# Editing a nanobody against an ATP synthase delta/epsilon domain

A phenylalanine on a beta strand marked the binding site, amid aliphatic side chains, tyrosines and a histidine. It belonged to the target, the ATP synthase F1 complex delta/epsilon subunit N-terminal domain-containing protein from Candidatus Gottesmanbacteria.

Target sequence: MAPLTLHVRINSPEKVIWEGEAEWVSSENTAVKFDILPMHSNFISVIEKKPIRVKSGGKEESYSFDRSVIYAHKNSVLIYTHI

Starting nanobody (VHH): QVQLQESGGGLVQPGSSLRLSCAASGFTFSKYSMHWVRQAPGKGPEWVSIILLILDITNYATSVKGRFSISRDNPSKTLYLQMNSLRPEDSAVYYCARAKNPYYMYFGTTDGLDYRGQGTQVTVSS

This is the structural model for those sequences.
Amino acid sequence: MAPLTLHVRINSPEKVIWEGEAEWVSSENTAVKFDILPMHSNFISVIEKKPIRVKSGGKEESYSFDRSVIYAHKNSVLIYTHI
Amino acid sequence: QVQLQESGGGLVQPGSSLRLSCAASGFTFSKYSMHWVRQAPGKGPEWVSIILLILDITNYATSVKGRFSISRDNPSKTLYLQMNSLRPEDSAVYYCARAKNPYYMYFGTTDGLDYRGQGTQVTVSS
Repeated sequence: MAPLTLHVRINSPEKVIWEGEAEWVSSENTAVKFDILPMHSNFISVIEKKPIRVKSGGKEESYSFDRSVIYAHKNSVLIYTHI
Repeated sequence: QVQLQESGGGLVQPGSSLRLSCAASGFTFSKYSMHWVRQAPGKGPEWVSIILLILDITNYATSVKGRFSISRDNPSKTLYLQMNSLRPEDSAVYYCARAKNPYYMYFGTTDGLDYRGQGTQVTVSS
């Protein structure tokens, strides 16, 4: 059975801002809008000021940072802020 | 303008180690994830490894995982590849690379990578 959720972790230099299971992560860089779904990515994007949206437990949360990197590998999404 | 200069290759025996270097200039090195790519004679280019622009987070092709270690030194604008337990199938010209698109990239593939140096030859033979 393929996993139905991603493991997502949003890090700042000082703390973990959020960590949990999500149905998807969505954001936008200067070139493209994108969605990250379970079990599908080897992808890196630099995000500047655009929302990073996380759908978890049927609820969508939105995070905005001046500059961050989204690193998606297999079924994990690591987001590094303040870069 | 963008320049990538690889060095450190050579002819070695199986089981040996080599450390490759890549001197970068013409761009803000610390703001880019960096990669190694290799190409053996008569074959297409093969992605080897990535190191992210922050936190030294790394990933590797399955054929080299556990034997190769990528690292970087942002002040000297230098990328490294430590290659241990070398095998004949590791013989190739090795290139360092950055993404052509500064805002996003896929990894595990050579598509979208800019590897414009001359490369450095690694030959592993008994």

Residues are numbered sequentially along each chain, not by an antibody scheme. All structures and all gains or losses in binding were computed, and none was checked by experiment.

In the starting model, the binder's CDR3 loop ran along target residues Asn42 to Val46, while CDR2 lay against a surface including the target's Ile44, Val69, Tyr71 and Tyr80. Each step made one edit to the current lead, the best binder so far, beginning with this design.

Step 1. Y103G was predicted to weaken binding. In CDR3, Tyr103 had rested against the target's Thr30 and made backbone hydrogen bonds to Ser45 and Val46. The variant could not be placed reliably, but glycine's flexibility may have loosened that backbone pairing. Tyrosine stayed.

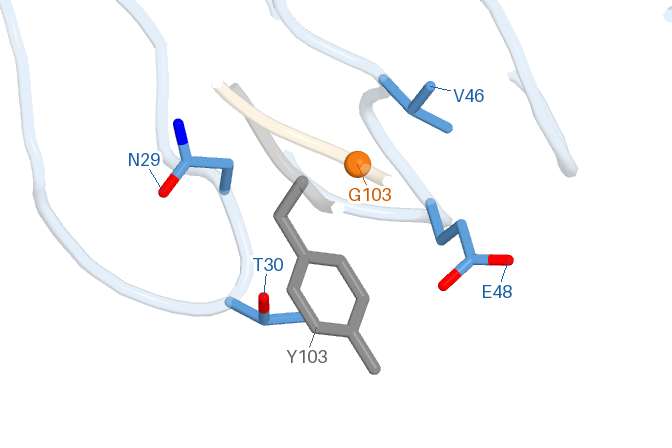
Y103G is shown with the old side chain in gray, the new residue in orange and target residues Asn29, Thr30, Val46 and Glu48 in blue. These views use one predicted model apiece and draw its polar contacts as dashes; only those that persist from model to model count as bonds in the text.

Step 2. With Y106G, predicted binding weakened sharply, and the edit was dropped. Tyr106 of CDR3 had leaned on the target's Phe43, whereas the variant's pose was uncertain. Glycine could have cost both side-chain contact and loop stiffness.

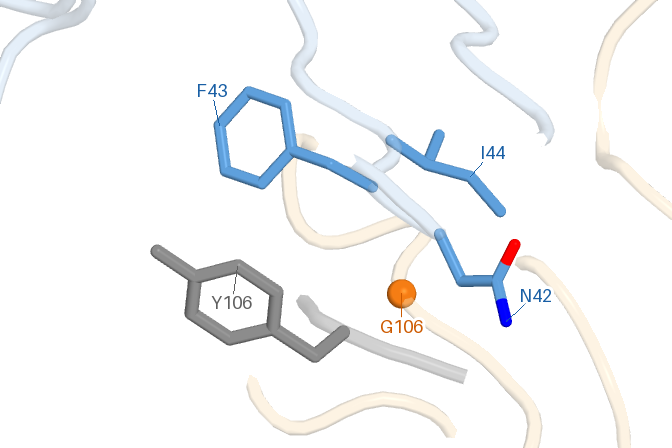
Y106G appears beside target Asn42, Phe43 and Ile44, with the variant laid onto the earlier pose.

Step 3. I54G left predicted binding about the same. Ile54 in CDR2 had touched the target's Tyr80 and Ile83, while glycine made no lasting contact, suggesting that this packing was dispensable here or that its loss was offset. The starting design remained the current lead.

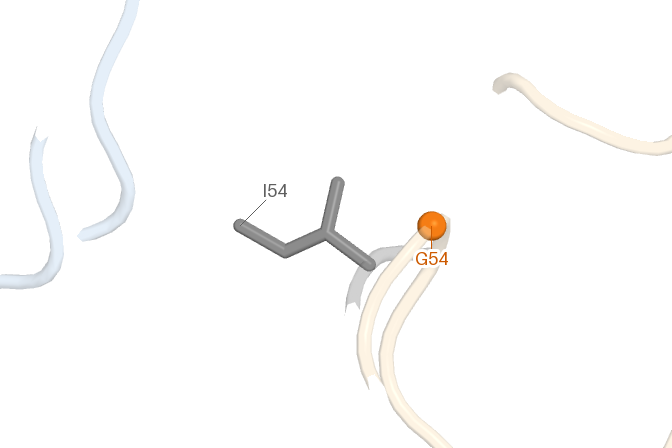
I54G is shown with the old binder laid onto the new pose and no target residue near enough to draw.

Step 4. F107E was predicted to weaken binding greatly and was rejected. In CDR3, Phe107 had nestled among the target's Asn42, Phe43, Ile44, Tyr71 and His73, its backbone hydrogen-bonded to that of Asn42. No dependable pose emerged for glutamate, whose charge would probably be costly to bury among these largely nonpolar neighbors.

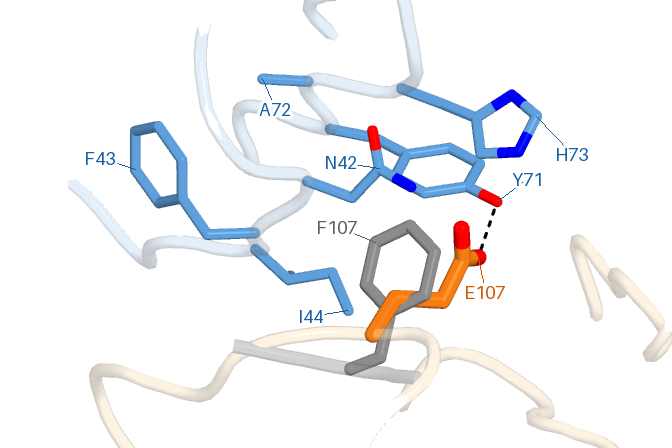
F107E is drawn among target Asn42, Phe43, Ile44, Tyr71 and His73.

Step 5. F107P also weakened predicted binding greatly and was set aside. Proline lacks both the aromatic ring and a backbone amide hydrogen, so it may have disrupted the packing as well as the pairing with the target's Asn42. The modelled complex was too uncertain to confirm either.

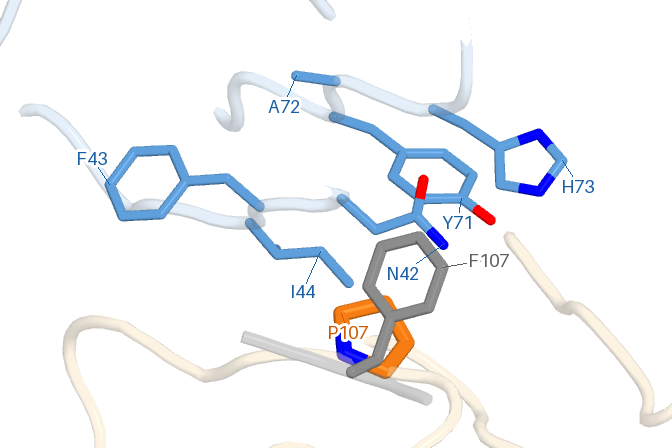
Target Asn42, Phe43, Ile44, Tyr71 and His73 surround F107P.

Step 6. I57L was predicted to weaken binding. Ile57 of CDR2 had lain against the target's Tyr71 and Tyr80, and the leucine variant had no clear placement. The two side chains are equal in size but branch at different carbons, so shape probably mattered. Isoleucine was retained.

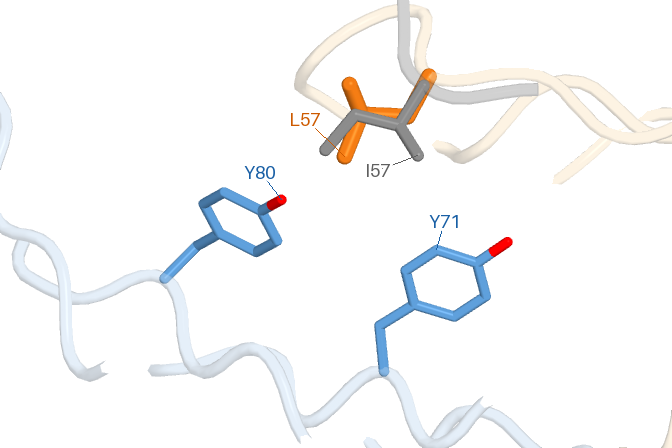
I57L is shown next to target Tyr71 and Tyr80.

Step 7. Predicted binding weakened with F107L, though less than with glutamate or proline. Leucine's contacts could not be assigned with confidence. It plausibly kept some hydrophobic character without matching the ring's reach from the target's Phe43 to His73. The current lead was unchanged.

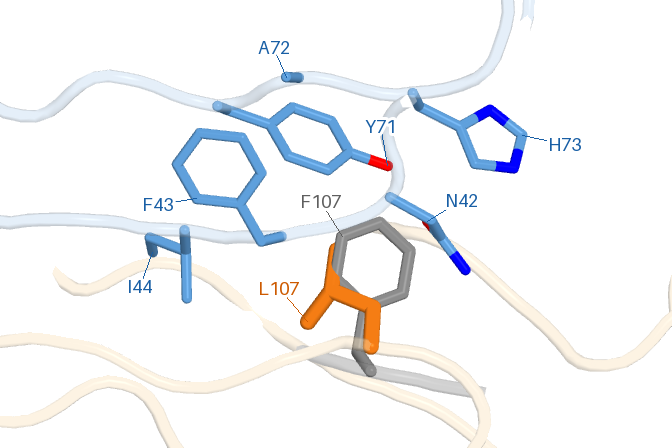
F107L appears with target Asn42, Phe43, Ile44, Tyr71 and His73.

Step 8. L52F was predicted to strengthen binding. In CDR2, Leu52 had contacted the target's Ile44 and Tyr71; phenylalanine kept Ile44 and exchanged Tyr71 for Val46 and Val69, probably covering this aliphatic patch better. Its neighbors adjusted too: binder Leu55 gained target Val69 and Ile83, and binder Ile57 gained Ile44, while binder Leu53 left Val69 and binder Ile54 left Tyr80 and Ile83. This variant became the current lead.

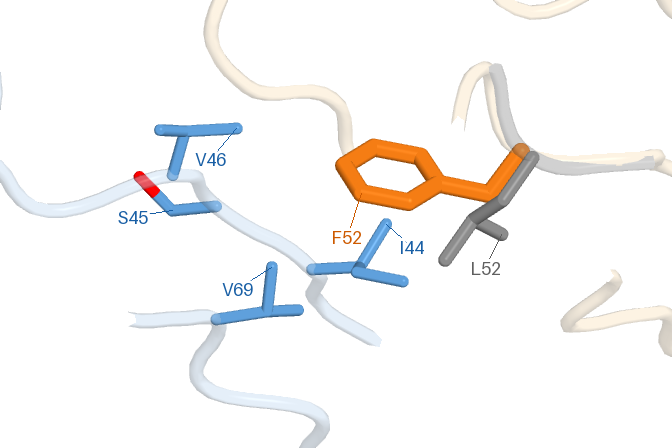
L52F faces target Ile44, Ser45, Val46 and Val69, with the old binder laid onto the new pose.

Step 9. Y103R made no appreciable difference to predicted binding and was not kept. Arginine preserved tyrosine's backbone hydrogen bond with the target's Val46, adding packing there and a salt bridge to Glu48. It also approached the target's Arg67, where repulsion between positive charges may have cancelled the gain.

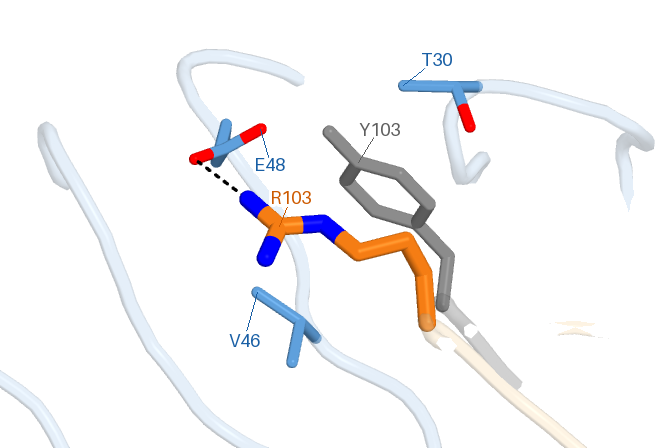
Y103R is drawn near target Thr30, Val46 and Glu48.

Step 10. I57Y was predicted to weaken binding severely and was discarded. The binder's Ile57 had by now fitted against the target's Ile44, Tyr71 and Tyr80. Tyrosine gave no trustworthy pose, but together with the leucine result, this suggested a space shaped for a compact, beta-branched side chain.

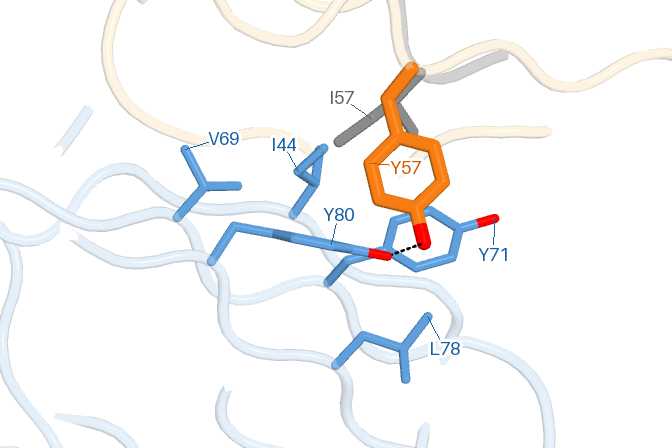
I57Y is shown among target Ile44, Val69, Tyr71, Leu78 and Tyr80.

Step 11. Y104W strengthened predicted binding and was carried forward with L52F. At this CDR3 position, tryptophan met the same target residues as tyrosine had: Asn29, Ala31, Phe43 and Ser45. Its broader ring system may have covered them more fully, outweighing a lost contact between binder Tyr106 and target Ser41.

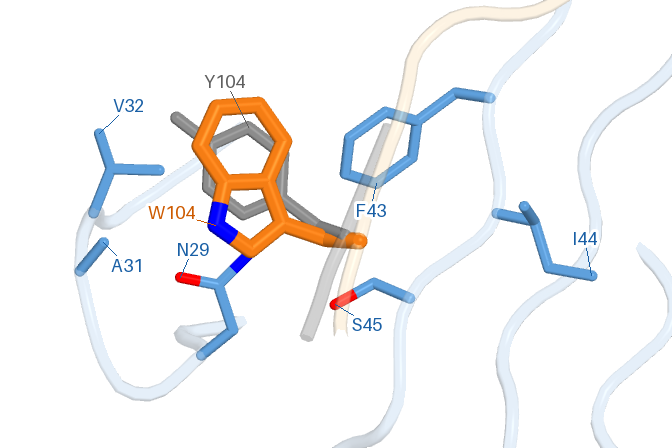
Y104W lies beside target Asn29, Ala31, Phe43 and Ser45.

Step 12. I54A was predicted to weaken binding, so isoleucine stayed. The binder's Ile54 had reached the target's Ile83 in the current lead, while alanine made no consistent contact. That loss was an incomplete explanation, since glycine had been tolerated in step 3, albeit in a different background.

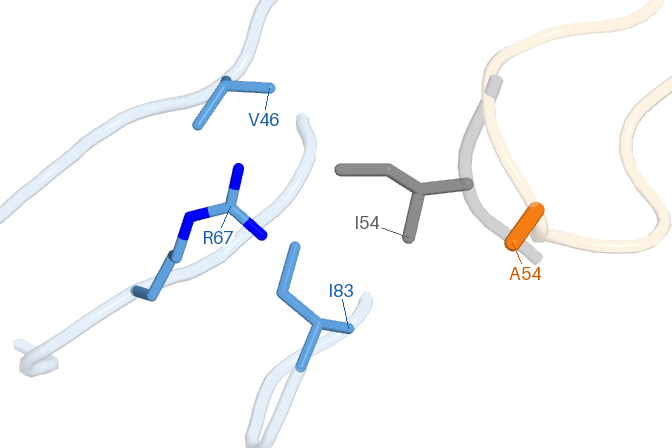
I54A is drawn with target Val46, Arg67 and Ile83.

Step 13. Predicted binding held steady with M105L. Like Met105, leucine at this CDR3 position formed a backbone hydrogen bond with the target's Ile44, and it also packed against that residue. The added contact brought no evident benefit, and the edit was not adopted.

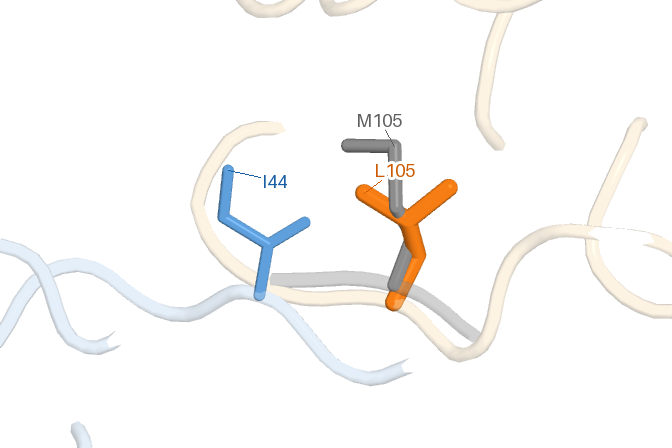
M105L appears next to target Ile44.

Step 14. F107T was predicted to weaken binding greatly and was rejected. Threonine kept the backbone bond to the target's Asn42 but lost all of the ring's packing, and binder Leu55 lost contact with target Val69. Backbone pairing alone was apparently not enough at this position.

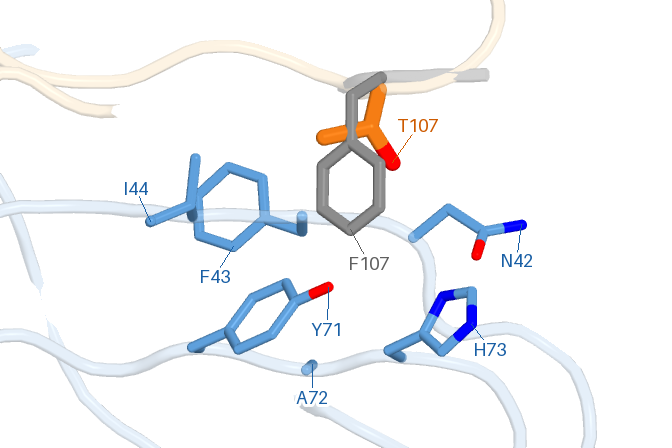
F107T is shown amid target Asn42, Phe43, Ile44, Tyr71 and His73.

Step 15. With W104I, predicted binding became far weaker. The binder's Trp104 had spread across the target's Asn29, Ala31, Phe43 and Ser45, and the variant found no convincing pose. A short, branched side chain probably could not replace a flat aromatic face, and tryptophan remained.

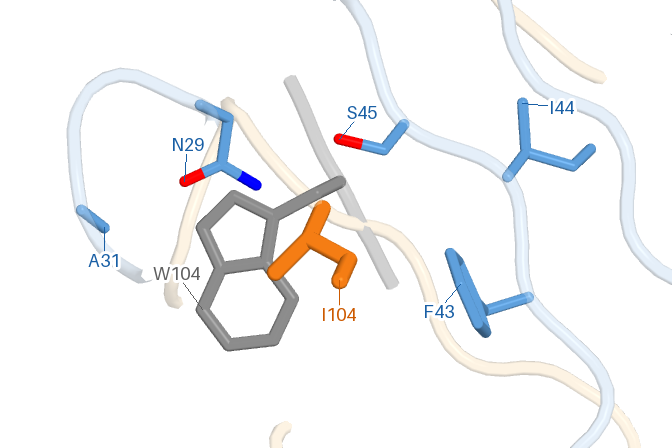
W104I is drawn against target Asn29, Ala31, Phe43 and Ser45.

Step 16. L55R was predicted to weaken binding and was dropped. Leu55 of CDR2 had touched the target's Val69, Tyr80 and Ile83, but arginine retained only Tyr80. Its charged tip was presumably a poor match for the aliphatic part of this patch.

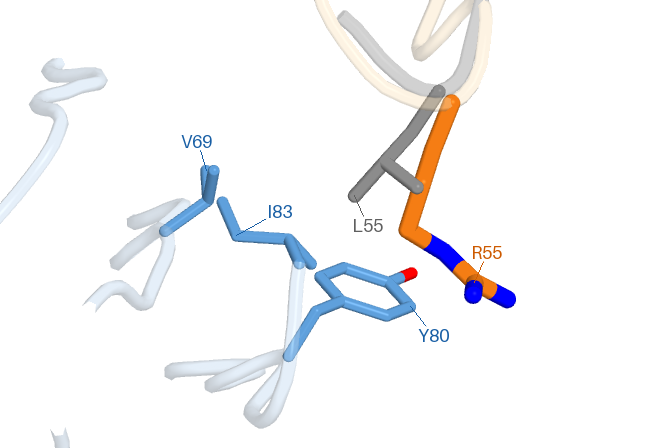
L55R appears with target Val69, Tyr80 and Ile83.

Step 17. M105T was predicted to strengthen binding greatly and joined the current lead. Threonine kept methionine's backbone bond with the target's Ile44, and binder Phe52 gained contact with target Ser45. These contacts hardly explained so large an effect. One possibility was that threonine, being beta-branched unlike methionine or leucine, favored the extended backbone needed to pair with a strand.

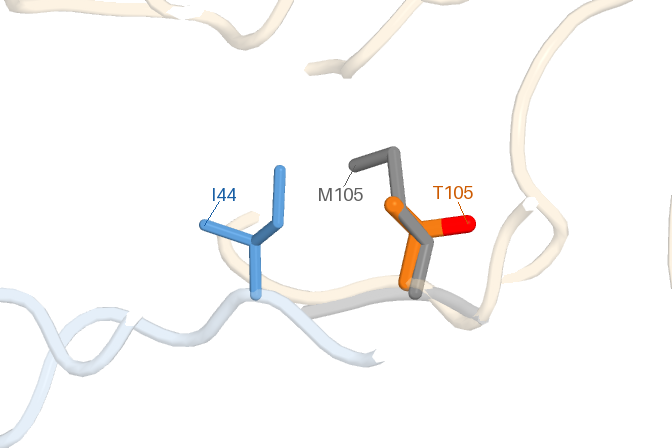
M105T is shown alongside target Ile44.

Step 18. Y106I left predicted binding essentially unchanged and was not taken up. Where the binder's Tyr106 had pressed on the target's Phe43, isoleucine only grazed Asn42 and Phe43. Set beside the glycine result, this suggested that a substantial side chain, perhaps by steadying the loop, mattered more than the ring itself.

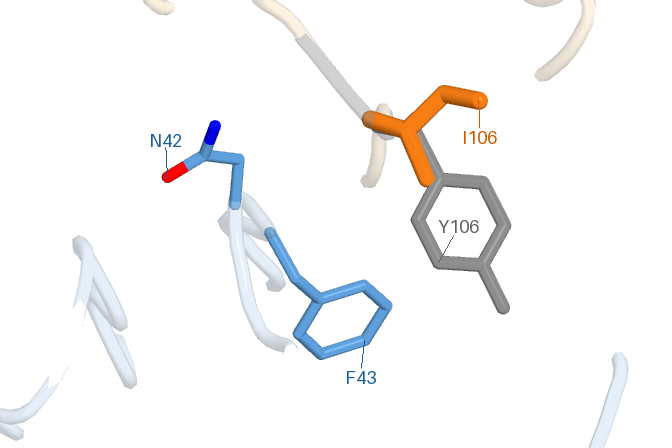
Y106I is drawn beside target Asn42 and Phe43.

Step 19. F52I weakened predicted binding sharply and was rejected. Isoleucine kept the target's Ile44 but traded Ser45, Val46 and Val69 for Tyr71, echoing the original leucine. Nearby, binder Leu53 gained target Val46, binder Ile54 moved from Val69 to Ile83, and binder Ile57 lost Ile44. The ring appeared to span the patch in a way that neither aliphatic residue could.

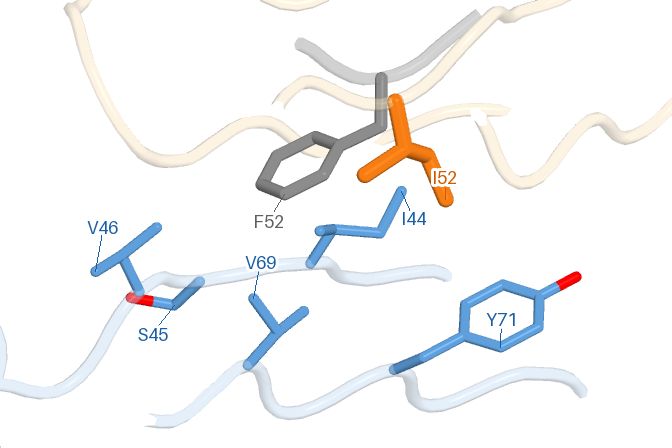
F52I faces target Ile44, Ser45, Val46, Val69 and Tyr71.

The best design overall was L52F+Y104W+M105T, which was predicted to bind far more strongly than the starting nanobody and had a confidently modelled interface.

Final sequence: QVQLQESGGGLVQPGSSLRLSCAASGFTFSKYSMHWVRQAPGKGPEWVSIIFLILDITNYATSVKGRFSISRDNPSKTLYLQMNSLRPEDSAVYYCARAKNPYWTYFGTTDGLDYRGQGTQVTVSS

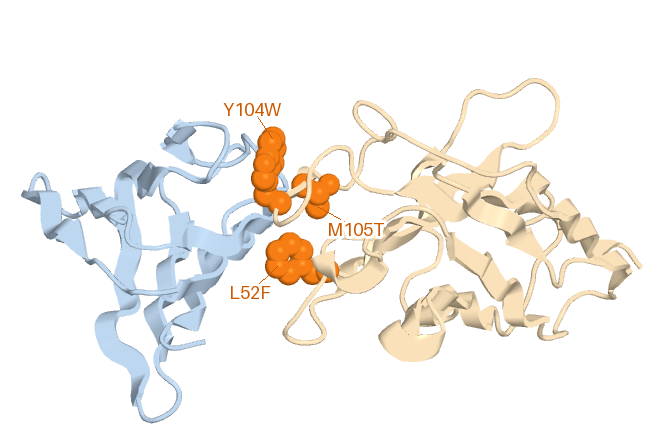
The final complex is shown with the target in pale blue, the binder in pale orange and the side chains of L52F+Y104W+M105T as orange spheres.

Against this target, the predictions favored a CDR3 that paired backbone to backbone with the target, through binder positions 103, 105 and 107 and target Val46, Ile44 and Asn42, respectively. Threonine was the best residue tried at 105. Aromatic side chains appeared to carry much of the packing: Trp104 over the target's Ala31 and Phe43, Phe107 among Phe43, Tyr71 and His73, and Phe52 across Ile44, Val46 and Val69. In CDR2, the models also favored nonpolar Leu55 and beta-branched Ile57 against the target's Tyr80. Binder Asn59 hydrogen-bonded to target Tyr71 and His73 but was never varied.

The binder tolerated arginine at 103 and isoleucine at 106, while trimming position 54 gave mixed results. The predictions argued against glycine at 103 or 106, against removing the rings at 52, 104 or 107, against reshaping or enlarging Ile57, and against putting charge on the target's nonpolar surface from positions 55 or 107.